# Substitutions in a minibinder against a Lactobacillales glyoxalase

## The starting design

The target is a glyoxalase from Lactobacillales, and the binder is a 79-residue miniprotein. All structures and binding outcomes here come from computational prediction, not measurement.

Target sequence: MKKTEIAIFLTLNGKANEAIEFYQTLFNGDLLFKITNKEFKERMNPTIEIPKEEEAFISHSILMIGNLQLQIADNPVYPSMTFVEGTTMSFSVLTKNIGEAQTLYEDIVAYKDTVILQEPTTNEFADFYAIVKDPYGVIIQLTNEREADPSKKGNQ

Starting binder: GLSVDNLEKAMDLMLELYMQAKGLSSVSQVDEEAFFEFLESESDLVLSFTGYNPDDYTDEEIDEMLEEAMERVREKYFN

Folding the sequences together gives this model.
Amino acid sequence: MKKTEIAIFLTLNGKANEAIEFYQTLFNGDLLFKITNKEFKERMNPTIEIPKEEEAFISHSILMIGNLQLQIADNPVYPSMTFVEGTTMSFSVLTKNIGEAQTLYEDIVAYKDTVILQEPTTNEFADFYAIVKDPYGVIIQLTNEREADPSKKGNQ
Amino acid sequence: GLSVDNLEKAMDLMLELYMQAKGLSSVSQVDEEAFFEFLESESDLVLSFTGYNPDDYTDEEIDEMLEEAMERVREKYFN
């Protein structure tokens, strides 16, 4: 029996194909498939009307990042609403070591449209903590949590 | 409409796109178990490709057609 699962769906306004490549490269993602509006029309339903300027839009795609399913498409789920970037949701990227976090940070900020919201710092829980808004409007929190070392605690 | 033939057609397309996404040039390179797990997990997407009206079918009818279409695809490509 299939269990209820949650995936993240990104609705992008013409940038989905670029974003798929961005997240796949950045997070070493496993792309399961992607399909354009034109491919869907030609292969499954030739009678649907697709504006010529939307033929290259991504109709559906599924990218796996570890256990996370990320769905990315260009077609608006809410066609009467204006595309806007929000602050309610973010990716929380939990890295294995500081080197990985630093590399991811540098790779993301190399993009012209990235906005740095918090430069790399340390805090009570993390040896690396940074916040960026990526070129596709997604807020990304890059974290390497401080490792607990029982032997060091015992040496105090 | 929904039929075993249309579901099989949708699954043929999804296999092709799965191979393209992974850079595979032959079905012999496809992890059969992983691909069918993907189809099962995305059965709603497969169904949506047929343009069917969900009010016209019971869940049992849909499950039976999906199972038969997956069996045809398995025999066609992974026999």

The binder engages the target with two helices. On helix 1, Lys9, Ala10 and Leu13 rest against the target's helical Met44, and Leu13 also reaches Ile35 and Arg43. Leu17, Tyr18 and Ala21 cover target strand residues Leu31, Leu32, Phe33 and Ile35. Binder Glu16 and Lys22 form salt bridges with target Arg43 and Asp30, respectively.

On helix 2, Phe38 meets the target's Leu32 and Phe33, Leu45 its Phe33 and His60, and Phe49 its Phe40 and Met44. Binder Ser41 makes a backbone hydrogen bond to target Lys2, while Glu42 lies against target Ile62 and hydrogen-bonds to Gln69.

Each trial alters the binder and is compared with the parent, the best design so far.

## Trial 1: L45Y + F49L

With L45Y + F49L, the modelled interface deteriorates sharply. Tyrosine adds bulk and a hydroxyl beside target Phe33 and His60, while leucine removes a ring from the contact with Phe40 and Met44. The variant cannot be placed reliably, so its contacts offer no explanation. The starting design remains the parent.

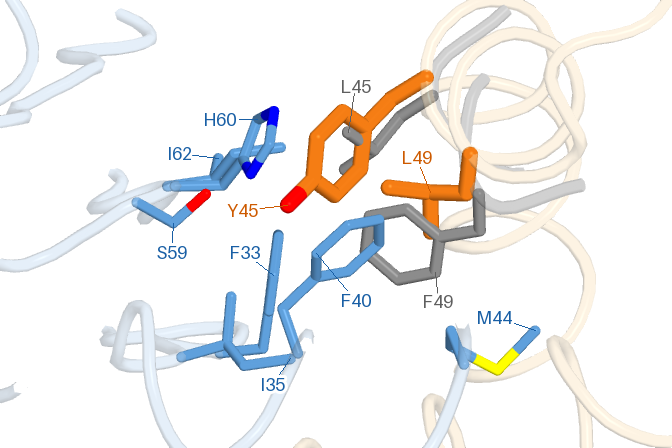
L45Y and F49L overlaid on the parent's pose near target Phe33, Phe40, Met44 and His60, with old side chains gray, new ones orange and target residues blue. Throughout, dashed lines are the polar contacts of just the one model drawn; the text follows the consensus of the predictions, so the two can differ.

## Trial 2: A10K + K22Q

Predicted affinity is far lower for A10K + K22Q, and no dependable binding mode emerges. On helix 1, a long, charged lysine replaces the small alanine against target Met44, and neutral glutamine cannot keep the salt bridge to Asp30. Either could be responsible, and neither is kept.

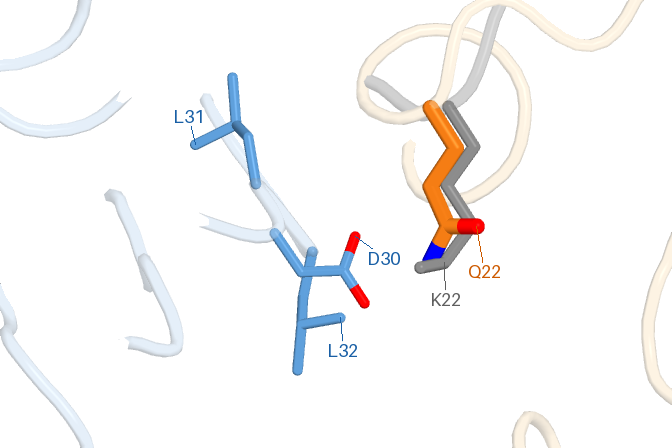
K22Q beside target Asp30, Leu31 and Leu32.

## Trial 3: S41R + F49L

S41R + F49L improves the modelled interface greatly. Binder Arg41 brushes target Met64 and Gln69 in place of serine's backbone hydrogen bond to Lys2, and Leu49 preserves the nonpolar contact with Phe40 and Met44. On helix 1, Met14 now meets target Phe33 as Ala10 eases away from Met44.

The binder may be seating itself a little differently, though the gain cannot be assigned to either substitution. F49L also appeared in trial 1, so its companions evidently matter. This variant becomes the parent.

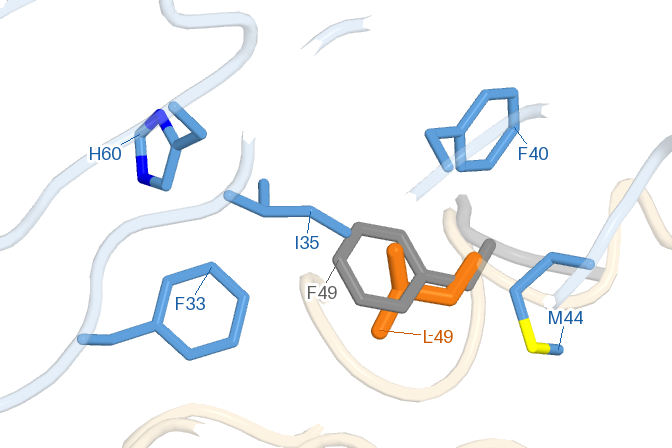
F49L among target Phe33, Ile35, Phe40, Met44 and His60.

## Trial 4: E42Q + V46I

After E42Q + V46I, predicted affinity is essentially unchanged. Binder Gln42 retains glutamate's contact with target Ile62 and its hydrogen bond to Gln69, suggesting that shape and polarity matter more here than charge. Neither valine nor isoleucine at 46 engages the target consistently. The parent stays.

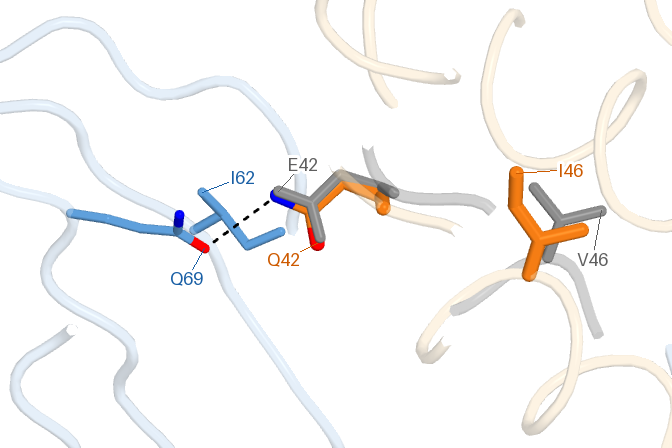
E42Q and V46I with target Ile62 and Gln69.

## Trial 5: N6M + A10W

The modelled interface deteriorates markedly with N6M + A10W. Binder Trp10 presses against target Met44, which alanine only grazed, while Met6 loses asparagine's faint contact with the same residue. The large ring may disturb the seating of helix 1, but the contacts do not clearly explain the decline. Both substitutions are dropped.

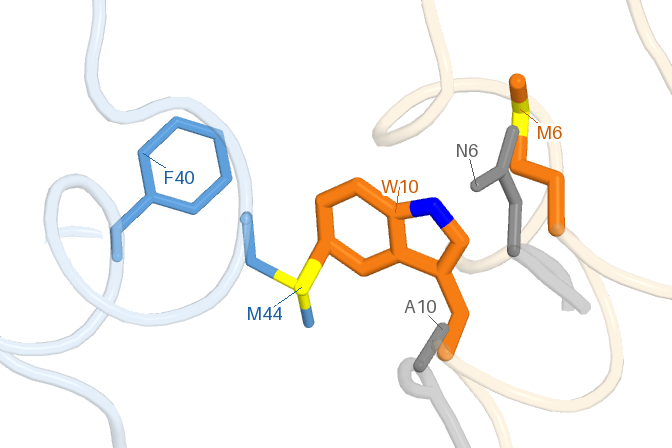
A10W and N6M near target Phe40 and Met44.

## Trial 6: K9H + E16T

K9H + E16T gives much lower predicted affinity and leaves the binder's placement uncertain. Histidine lacks the long, flexible chain that Lys9 lays against target Met44. Threonine removes the charge that pairs with Arg43 and is also less suited to a helix. These possible costs cannot be separated, and the parent is retained.

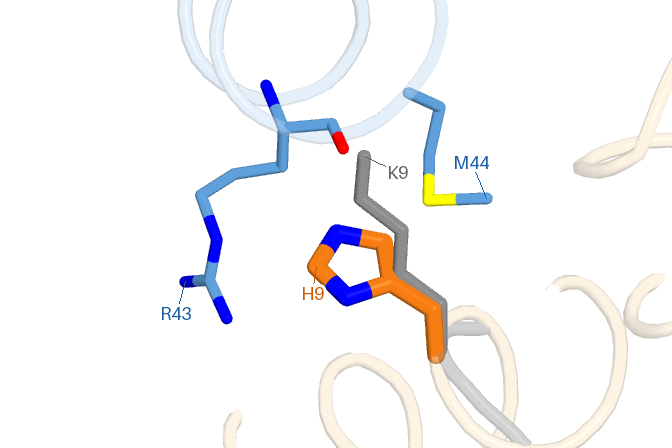
K9H overlaid on the parent's pose beside target Arg43 and Met44.

## Trial 7: A10S + L13Y

For A10S + L13Y, predicted affinity is lower. The binder adopts a different pose, with Tyr13 against target Phe33 and Ile62 instead of Arg43 and Met44, where leucine sat. Ser10 gives up alanine's light touch on Met44. The larger ring or the added polarity may fit poorly beside the target's helix. The pair is not kept.

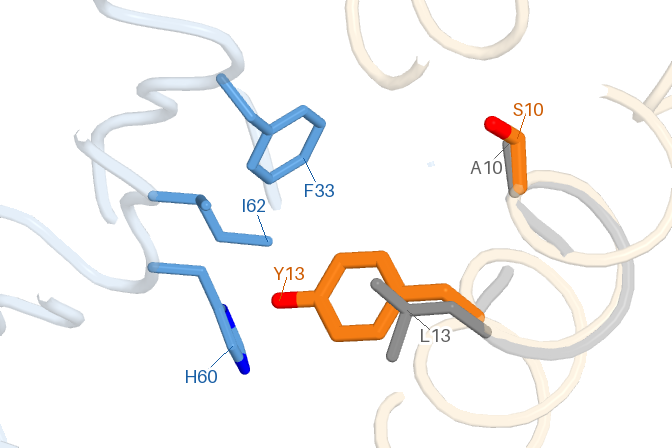
L13Y and A10S with target Phe33, His60 and Ile62, the old binder overlaid on the new pose.

## Trial 8: E40Y + L45Y

With E40Y + L45Y, the modelled interface improves. Binder Tyr40 skims target Met1 and Lys2, where glutamate had no lasting contact. Tyr45 keeps leucine's partners, Phe33 and His60, whose rings plausibly suit an aromatic neighbour. Elsewhere, binder Ser43 and Arg41 gain hydrogen bonds to target Lys2, the latter through backbone, and Ala10 settles back onto Met44.

Tyr45 and Leu49, the pair from trial 1, are thus accommodated when Tyr40 and Arg41 accompany them. This variant becomes the parent.

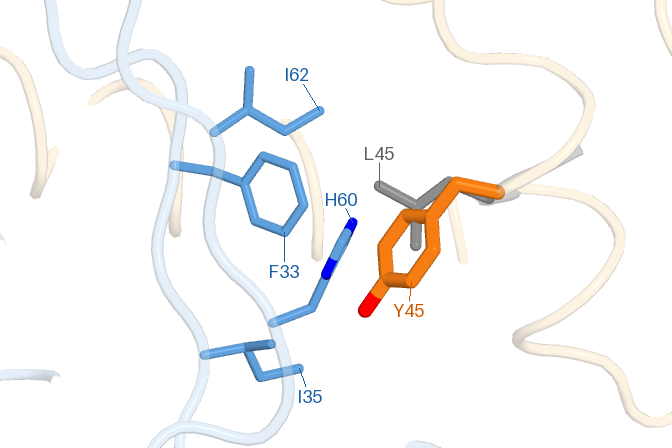
L45Y among target Phe33, Ile35, His60 and Ile62.

## Trial 9: Y45W + L49Y

Y45W + L49Y leaves predicted affinity far lower. Binder Trp45 keeps target Phe33 but trades His60 for Ile35, Arg43 and Met44. Tyr49 leaves Phe40 and Met44 altogether and lands on Leu32. This rearrangement suggests that the enlarged side chains do not fit together in the parent's orientation. Neither is carried forward.

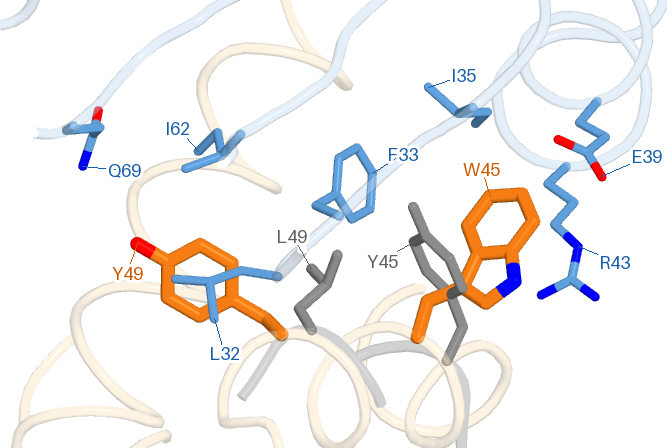
Y45W and L49Y with target Leu32, Phe33, Ile35 and Arg43, the old binder overlaid on the new pose.

## Trial 10: L24Y + Y40E

The modelled interface deteriorates steeply with L24Y + Y40E. Binder position 24, in a loop, makes no sustained target contact with either side chain. Glu40 still brushes target Lys2 but no longer Met1, and binder Ser43 loses its hydrogen bond to Lys2. Tyr40 may help hold the target's N-terminus in place, although an indirect effect of Tyr24 remains possible. The parent stands.

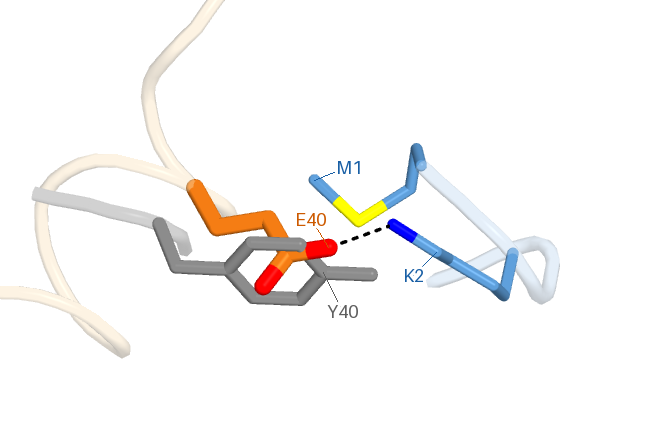
Y40E beside target Met1 and Lys2.

## Trial 11: K9W + E42I

Predicted affinity is much lower after K9W + E42I. Binder Trp9 makes fuller contact with target Arg43 and Met44 than lysine does in this parent. Ile42, however, cannot hydrogen-bond to Gln69 and only grazes Ile62. Binder Ala10 and Met14 also lose their hold on Met44 and Phe33, respectively. These losses seem to outweigh the added aromatic contact, and the pair is discarded.

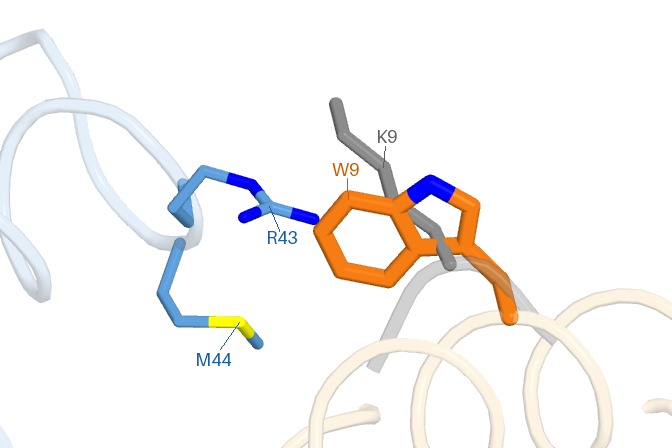
K9W next to target Arg43 and Met44.

## Trial 12: Y40E + L49M

Y40E + L49M yields lower predicted affinity. Binder Met49, nonpolar like leucine, keeps target Phe40 and Met44. Glu40 falls out of regular contact with the target, and the hydrogen bond from binder Ser43 to target Lys2 disappears again. The recurrence points toward a supporting role for Tyr40, though methionine may share the cost. The parent is unchanged.

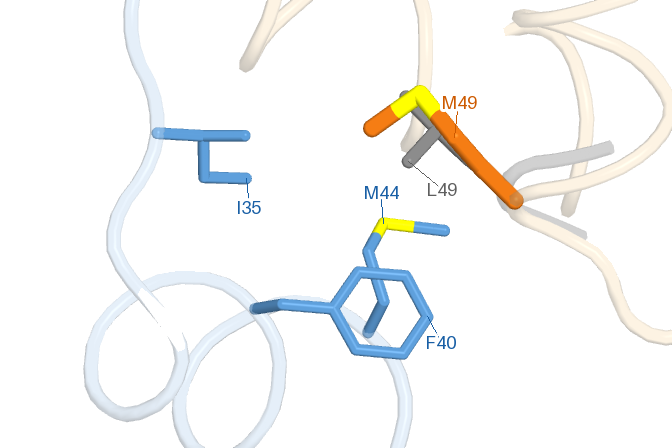
L49M near target Ile35, Phe40 and Met44.

## Trial 13: A21L + Y45I

With A21L + Y45I, the modelled interface deteriorates severely, and no trustworthy pose is found. Leucine may crowd target Leu31, which Ala21 approaches closely. Isoleucine removes the ring beside Phe33 and His60, but leucine served there earlier, so any cost may lie in isoleucine's branching near the backbone. Neither substitution is adopted.

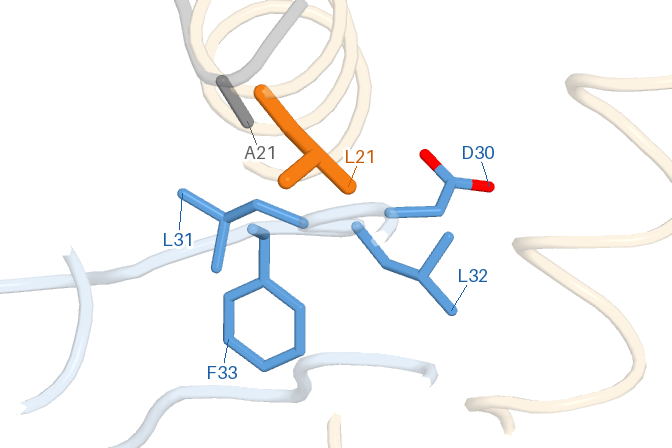
A21L overlaid on the parent's pose near target Asp30, Leu31, Leu32 and Phe33.

## Trial 14: Y18H + Y45E

Predicted affinity is far lower with Y18H + Y45E, and the binding mode is unresolved. Binder Tyr18 only lightly touches target Leu32 and Phe33 in the parent, and histidine is smaller and more polar. Glutamate at 45 would put a charge against Phe33, a plausible penalty that this pairing does not isolate. The parent is kept.

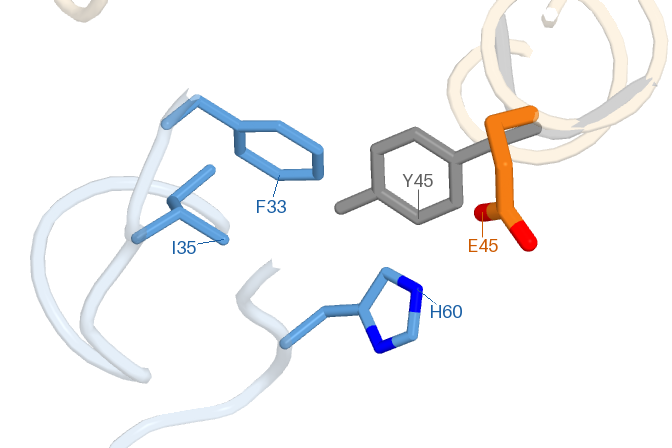
Y45E overlaid on the parent's pose beside target Phe33, Ile35 and His60.

## Trial 15: R41E + L49W

R41E + L49W makes the modelled interface deteriorate sharply, leaving no reliable placement. Glutamate reverses the charge at binder position 41, although the parent's hydrogen bond to target Lys2 there involves backbone. Tryptophan may be too large for the space beside Phe40 and Met44 that has held leucine, methionine and phenylalanine. Both are set aside.

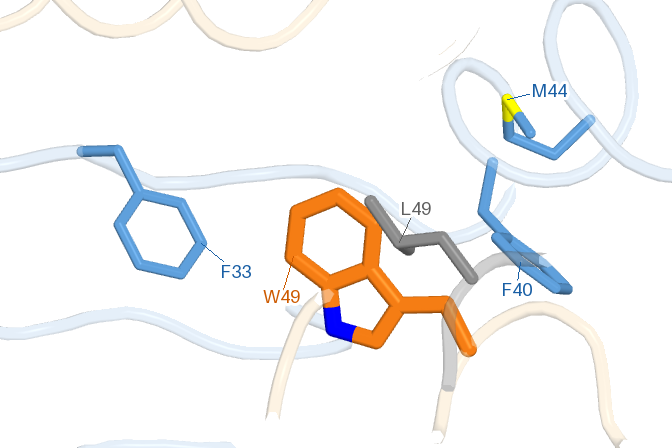
L49W overlaid on the parent's pose near target Phe33, Phe40 and Met44.

## Trial 16: M14D + F38Y

For M14D + F38Y, predicted affinity is much lower and the pose is uncertain. Aspartate replaces a nonpolar contact on target Phe33 with a charge, while tyrosine adds a hydroxyl where binder Phe38 meets Leu32 and Phe33. Both bring polarity to a hydrophobic patch, where it is probably costly to bury. The parent stays.

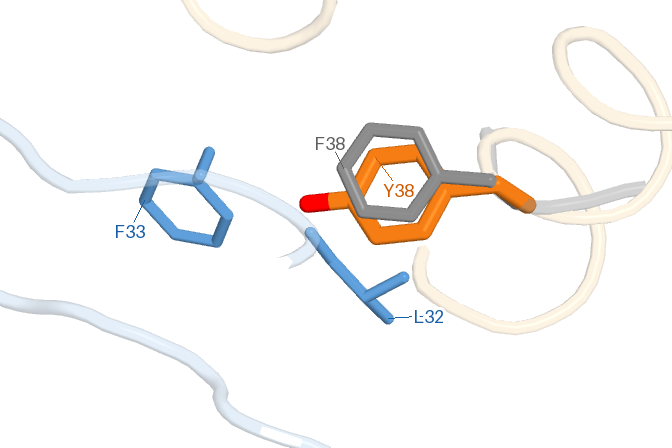
F38Y overlaid on the parent's pose beside target Leu32 and Phe33.

## The best design

The best design comes from trial 8 and carries E40Y + S41R + L45Y + F49L, all on helix 2. Its predicted affinity is far higher than the starting design's, and its interface is modelled with confidence.

Final binder: GLSVDNLEKAMDLMLELYMQAKGLSSVSQVDEEAFFEFLYRESDYVLSLTGYNPDDYTDEEIDEMLEEAMERVREKYFN

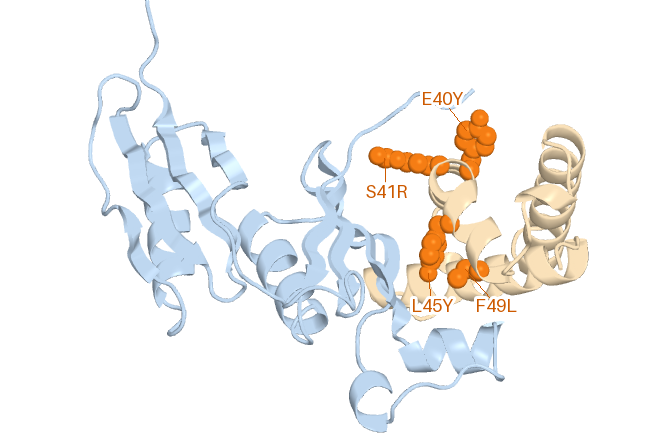
The final complex, with the target pale blue, the binder pale orange and side chains that differ from the start as orange spheres.

## What this target wants from a binder

The predictions favor nonpolar cover for the target strand around Phe33, supplied by binder Met14, Leu17, Phe38 and Tyr45, with a small Ala21 against Leu31. Beside the target's helix, they favor a small Ala10 and a medium-sized Leu13 and Leu49 around Met44.

Polar contacts border this core. The favored design pairs binder Glu16 with target Arg43 and Lys22 with Asp30. Position 42 suits glutamate or glutamine, each able to lie against target Ile62 and hydrogen-bond to Gln69. Near the target's N-terminus, the predictions prefer Tyr40 alongside Arg41 and Ser43, which hydrogen-bond to Lys2.

They argue against tryptophan at binder positions 9, 10, 45 and 49, extra bulk at 13 or 21, charge against target Phe33, and removal of the salt bridges or the hydrogen bond to Gln69. Because every substitution is tried in a pair, these preferences are inferences, and each may depend on the surrounding residues.